Mutations in a minibinder against nucleoside 2-deoxyribosyltransferase

The surface covered on nucleoside 2-deoxyribosyltransferase consisted mainly of its C-terminal helix and the neighbouring strands and loops. The helix presented acidic residues at one end, followed by a largely nonpolar stretch. All structures and binding effects described here are predictions, not measurements.

Target sequence: MTTLYLCGPINGCTDAEAINWREHVKTIWPGTTLDPMRRDYRGKEAECVDEIVELDKIDIARSDALVVNYDKPSVGTSMEVYLAFTTGKGVVVVARPDAVISPWLRYHSHSIVHSFDDAVLVLKTMFA

Starting binder, 63 residues: MRFKKYLFKLILADVLLEARKEKKKPDVDATVEVIENTLIAKGVEFDKKEVRKEAEEKLKKIQ

The binder's first helix lay along this surface, from Tyr6 beside target His110 to Arg20 beside target Asp118. Its N-terminal loop reached target Phe85 and Tyr107, and its third helix met the target's terminal Ala128. Each variant was made from the best design so far, called the reference, and compared with it.

With K4G+K9P, the binder was predicted to bind more strongly than the starting design. Loop position 4 had no steady target contact before or after. In the first helix, Lys9 had hydrogen-bonded to the backbone of target Met126 and Ala128; Pro9 gave up those bonds, stayed against Met126 and added Thr125. Binder Arg2 and Lys58 gained hydrogen bonds to the backbone of target Ser109 and Ala128, respectively, while Phe3 and Ile62 lost some packing. Neither mutation could be credited alone, and both entered the reference.

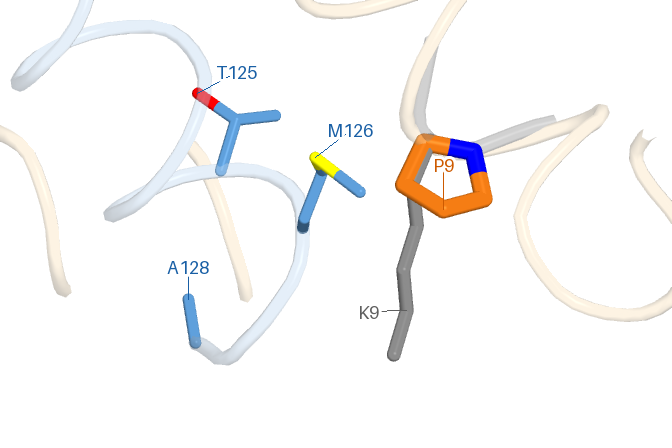
K9P near target Thr125, Met126 and Ala128, with the old side chain gray, the new one orange and target residues blue. These views use one predicted model apiece and draw its polar contacts as dashes; the text follows the consensus of the predictions, so the two can differ.

L16F, in the first helix, weakened predicted binding. Leu16 had rested against target Leu121, and phenylalanine reached both Leu121 and Thr125. The wider contact did not explain the setback, and leucine stayed.

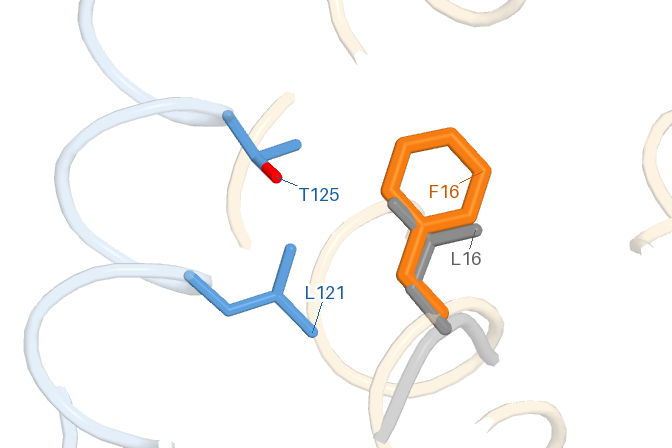
L16F beside target Leu121 and Thr125.

With R20K, the modelled binder held the target about as firmly as the reference. Lysine kept the salt bridge to target Asp118 but lost arginine's hydrogen bond to the Asp117 backbone and its contact with Leu121. This suggested that the charge pair mattered most. Arg20 was retained.

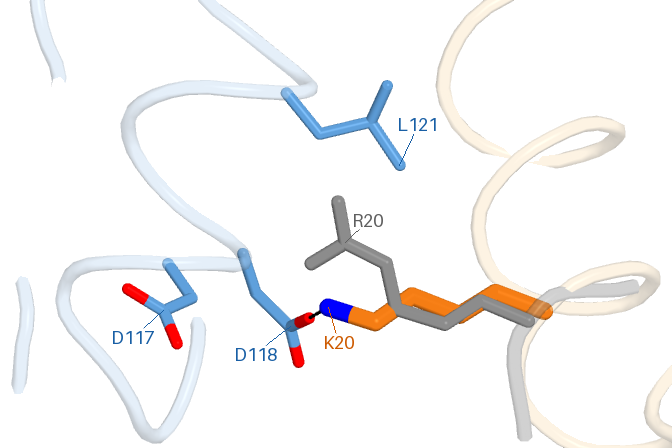
R20K beside target Asp117, Asp118 and Leu121.

With L10F in place, the binder was predicted to underperform the reference by a wide margin. Leu10 had sat against target His110 and Met126, whereas the variant could not be placed reliably on the target. The aromatic ring may have been too bulky for that space.

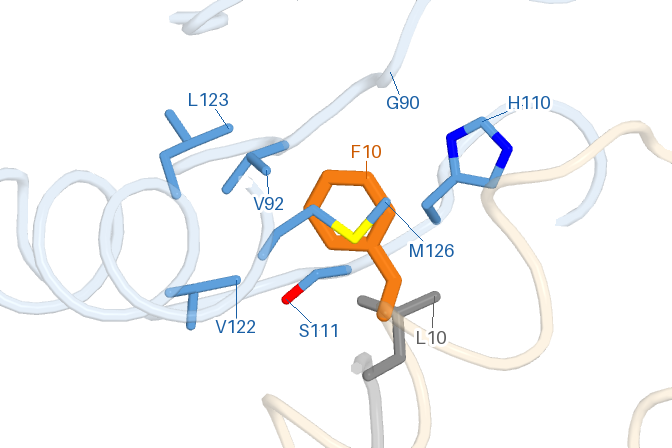
L10F among target residues including His110, Val122 and Met126.

Once R20M was introduced, computed binding became far weaker. Methionine still touched target Leu121, but the Asp118 salt bridge and the bond to the Asp117 backbone disappeared, and binder Leu16 came away from Leu121. Since lysine had been tolerated, the missing positive charge was the likely cause.

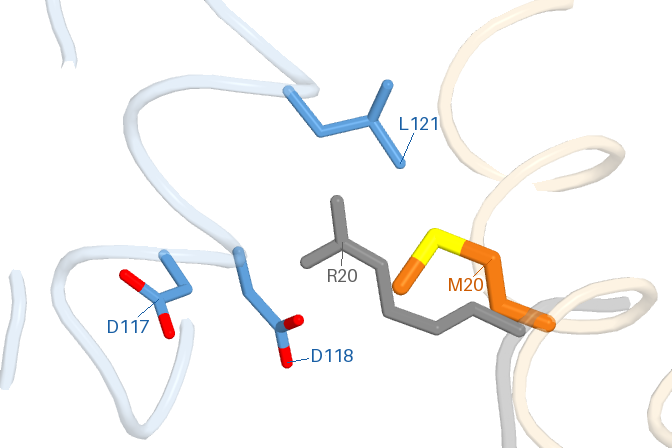
R20M beside target Asp117, Asp118 and Leu121.

Set against the reference, the F3R+K58Y variant was inferior in predicted binding. In the N-terminal loop, Arg3 only grazed target His110, where Phe3 had packed. In the third helix, Tyr58 stayed against target Ala128 without lysine's hydrogen bond to its backbone. Binder Arg2 also lost a bond to the target Tyr107 backbone, and Ile62 left target Thr125. Either mutation could have been responsible, and neither was kept.

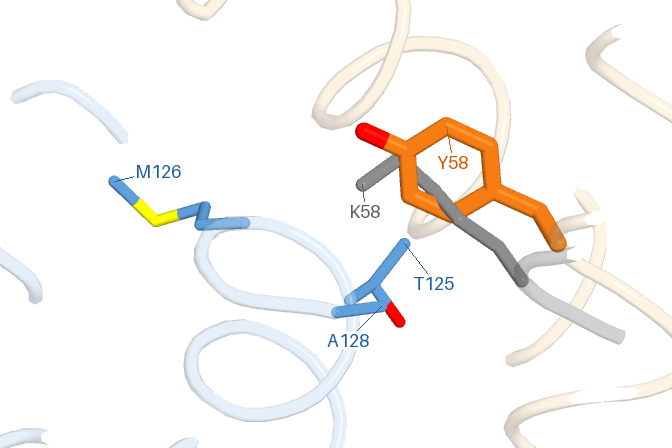
K58Y near target Thr125, Met126 and Ala128.

Mutated by L12S+L17N, the binder was expected to bind far less strongly. Leu12 had covered target Thr125, and Leu17 had lain against target Asp118, Leu121 and Val122. No dependable bound arrangement emerged for the variant. The polar replacements probably eroded the first helix's hydrophobic face, although their separate effects were unknown.

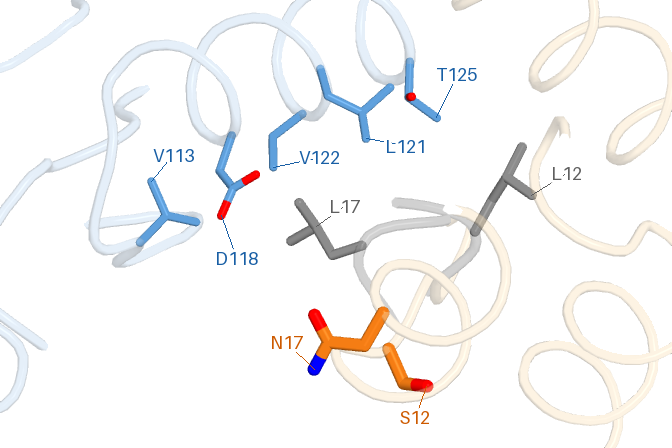
L12S+L17N laid onto the reference's pose, near target Asp118, Leu121, Val122 and Thr125.

L10T weakened modelled binding. Threonine only brushed target His110 and Met126, suggesting that it was too short and polar to replace leucine. Elsewhere, binder Tyr6 gained contacts with target Gly88 and Lys89, Leu16 shifted from target Leu121 to Thr125, and Arg2 lost its bond to the target Ser109 backbone. Leu10 remained.

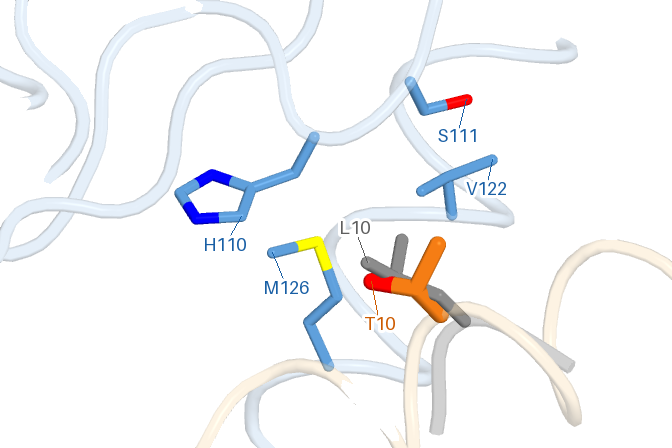
L10T among target His110, Ser111, Val122 and Met126.

With A13V, the binder held the target far less firmly in the prediction. Valine touched target Val122 and Thr125, as alanine had, but binder Leu17, a helical turn away, lost contact with Val122. The larger side chain may have propped the two helices apart.

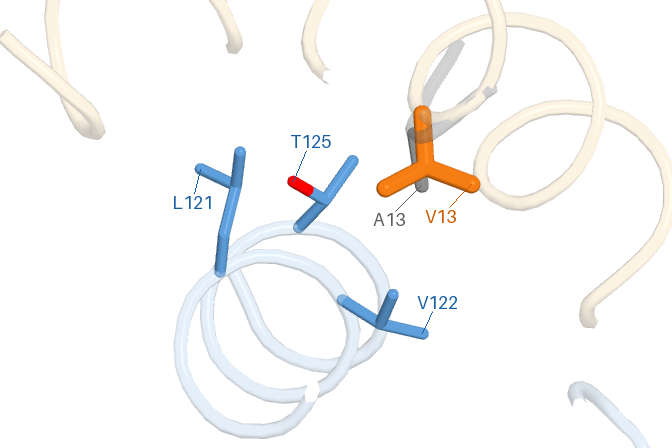
A13V facing target Leu121, Val122 and Thr125.

With Y6F in place, the binder was predicted to outbind the reference. The ring met the same target residues before and after: Gly90, His110, Met126 and Phe127. The contacts therefore did not explain the gain, though removing the hydroxyl may have made the ring easier to bury in these largely nonpolar surroundings. Y6F was carried forward.

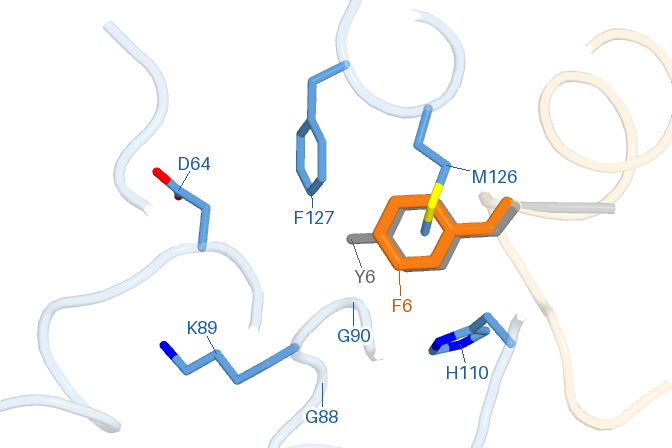
Y6F among target residues including Gly90, His110, Met126 and Phe127.

Once F3Y+L10Q was introduced, the design became a far weaker binder by computation. Phe3 and Leu10 had both leaned on target His110, with Leu10 also reaching Met126, and the variant's placement was too uncertain to assign new contacts. A polar glutamine at position 10 was a plausible cause, given the threonine result, but its effect could not be separated from that of F3Y.

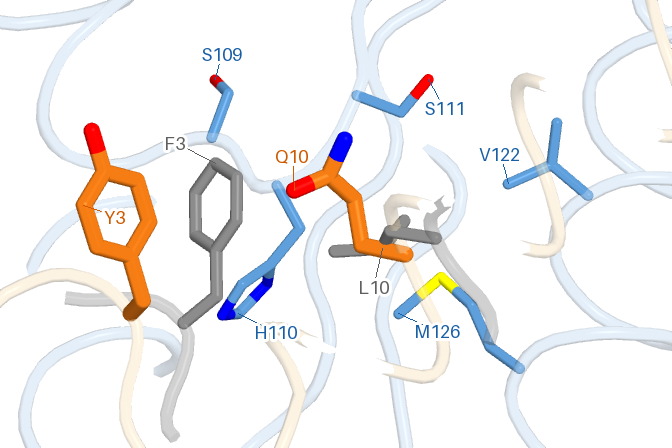
F3Y+L10Q near target Ser109, His110, Val122 and Met126.

Compared with the reference, the P26A variant showed superior predicted binding. Neither proline nor alanine made lasting target contact from this loop position, and binder Pro9 lost its contact with target Thr125. The interface offered no explanation; an effect on the binder's own fold was possible. This variant became the reference.

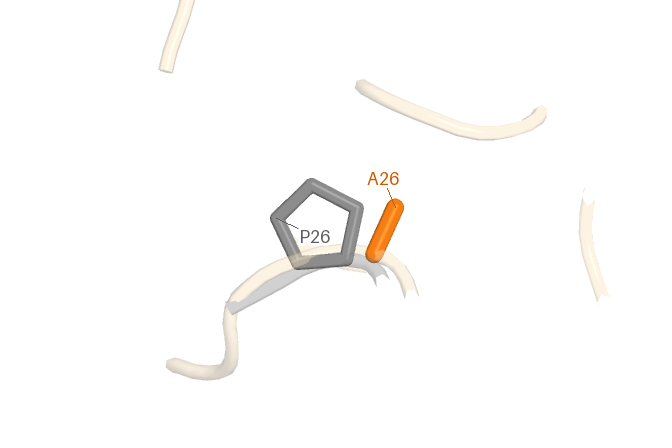
P26A in the binder, with no target residue close enough to be drawn.

Carrying L17W, the binder was predicted to bind much less strongly. Leucine had fitted against target Asp118, Leu121 and Val122, while tryptophan merely skimmed Asp118. Binder Ala13 also left target Val122, and Arg20 lost its bond to the target Asp117 backbone. The large indole apparently did not fit and disturbed its neighbours.

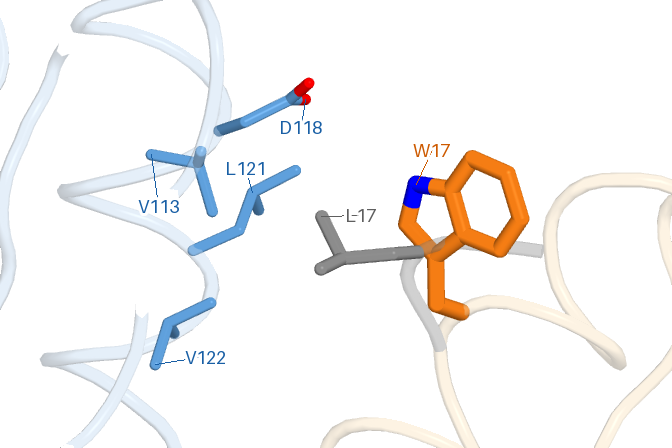
L17W beside target Val113, Asp118, Leu121 and Val122.

L10P greatly weakened computed binding. No trustworthy complex was obtained. Proline lacks the reach that leucine used to meet target His110 and Met126, and directly after binder Pro9 it may also have distorted the first helix.

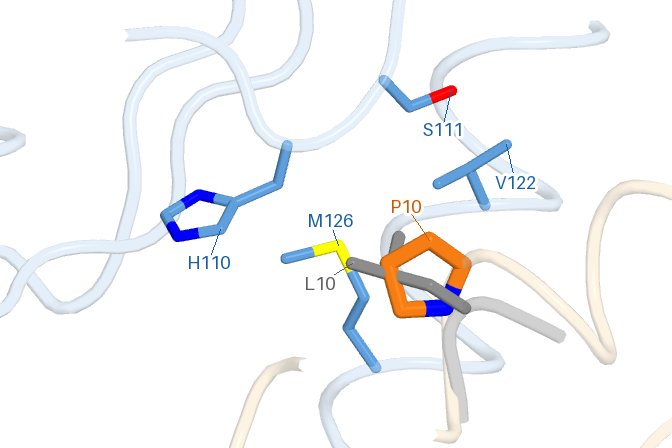
L10P near target His110, Ser111, Val122 and Met126.

With A13L, the binder's expected hold on the target was far looser. Alanine had nestled against target Val122 and Thr125, but the leucine variant found no convincing position on the target. Together with A13V, this implied room for little more than a methyl group.

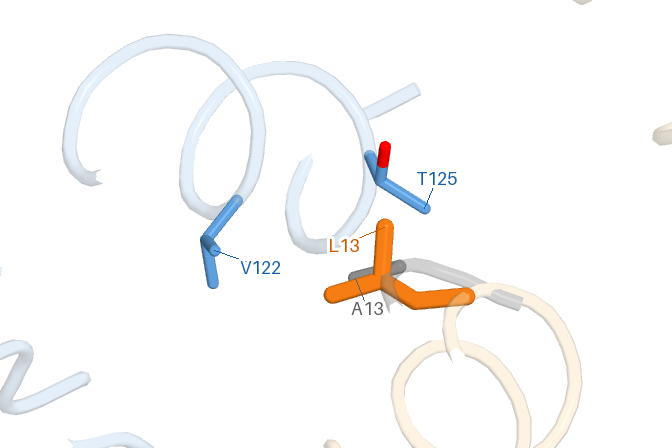
A13L facing target Val122 and Thr125.

With K61V in place, the binder appeared to roughly match the reference in predicted binding. Lys61, in the third helix, had touched target Ala128, while valine made no persistent contact. That peripheral interaction seemed dispensable, and the reference was left unchanged.

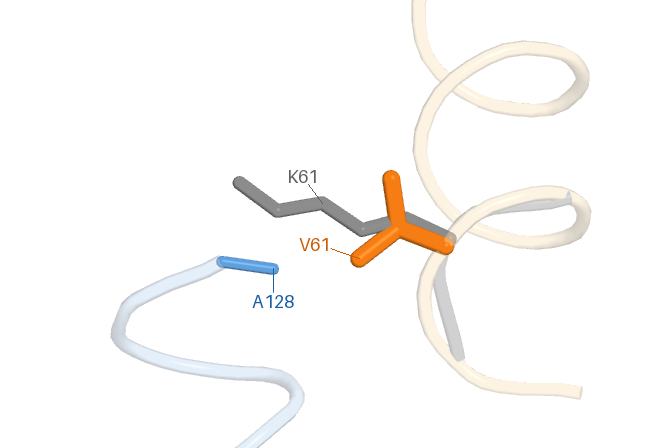
K61V near target Ala128.

Once L17F was introduced, modelled binding became far weaker. Phenylalanine kept leucine's contacts with target Asp118, Leu121 and Val122 and added Val113, while binder Lys58 gained a bond to the target Thr125 backbone. However, binder Leu16 left Thr125, and Arg20 lost its contacts with target Asp117 and Leu121. As with tryptophan, accommodating a ring seemed to come at the neighbours' expense, and Leu17 stayed.

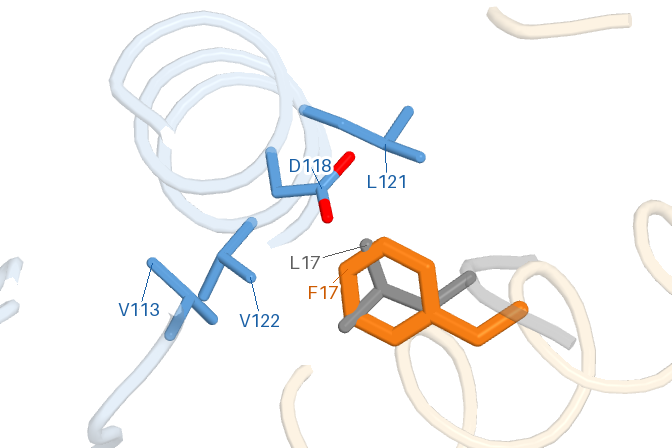
L17F beside target Val113, Asp118, Leu121 and Val122.

The best design overall carried K4G+Y6F+K9P+P26A. Its predicted binding was far better than that of the starting design, and its interface was modelled with confidence.

Final sequence: MRFGKFLFPLILADVLLEARKEKKKADVDATVEVIENTLIAKGVEFDKKEVRKEAEEKLKKIQ

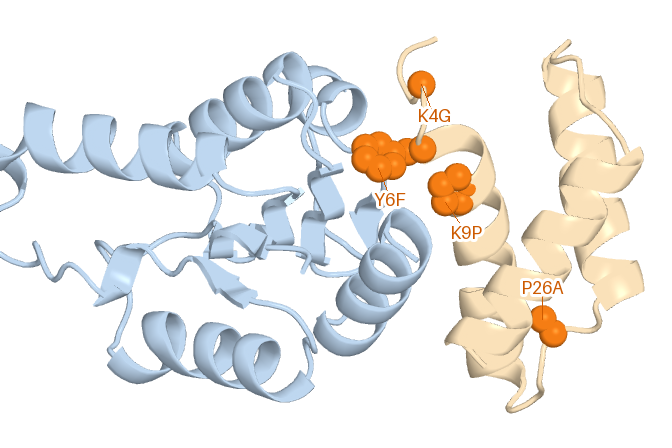
The final complex, with the target pale blue, the binder pale orange and side chains that differ from the start as orange spheres.

For this target, the predictions favored a helix with a closely fitted nonpolar face. That meant binder Phe6 against target Gly90, His110, Met126 and Phe127; Leu10 against target His110 and Met126; a small Ala13 against target Val122 and Thr125; and Leu16 and Leu17 around target Leu121. At one end they favored a positive charge at binder position 20, arginine or lysine, paired with target Asp118. At the other, binder Arg2 bonded to the backbone of target Arg106, Tyr107 and Ser109, though it was never varied. Binder Gly4 and Pro9 were favored as a pair and Ala26 without any steady target contact, while position 61 tolerated valine. The changes to avoid, by these predictions, were aromatic rings at binder positions 10, 16 and 17, a polar residue or proline at 10, added bulk at 13, and loss of the charge at 20.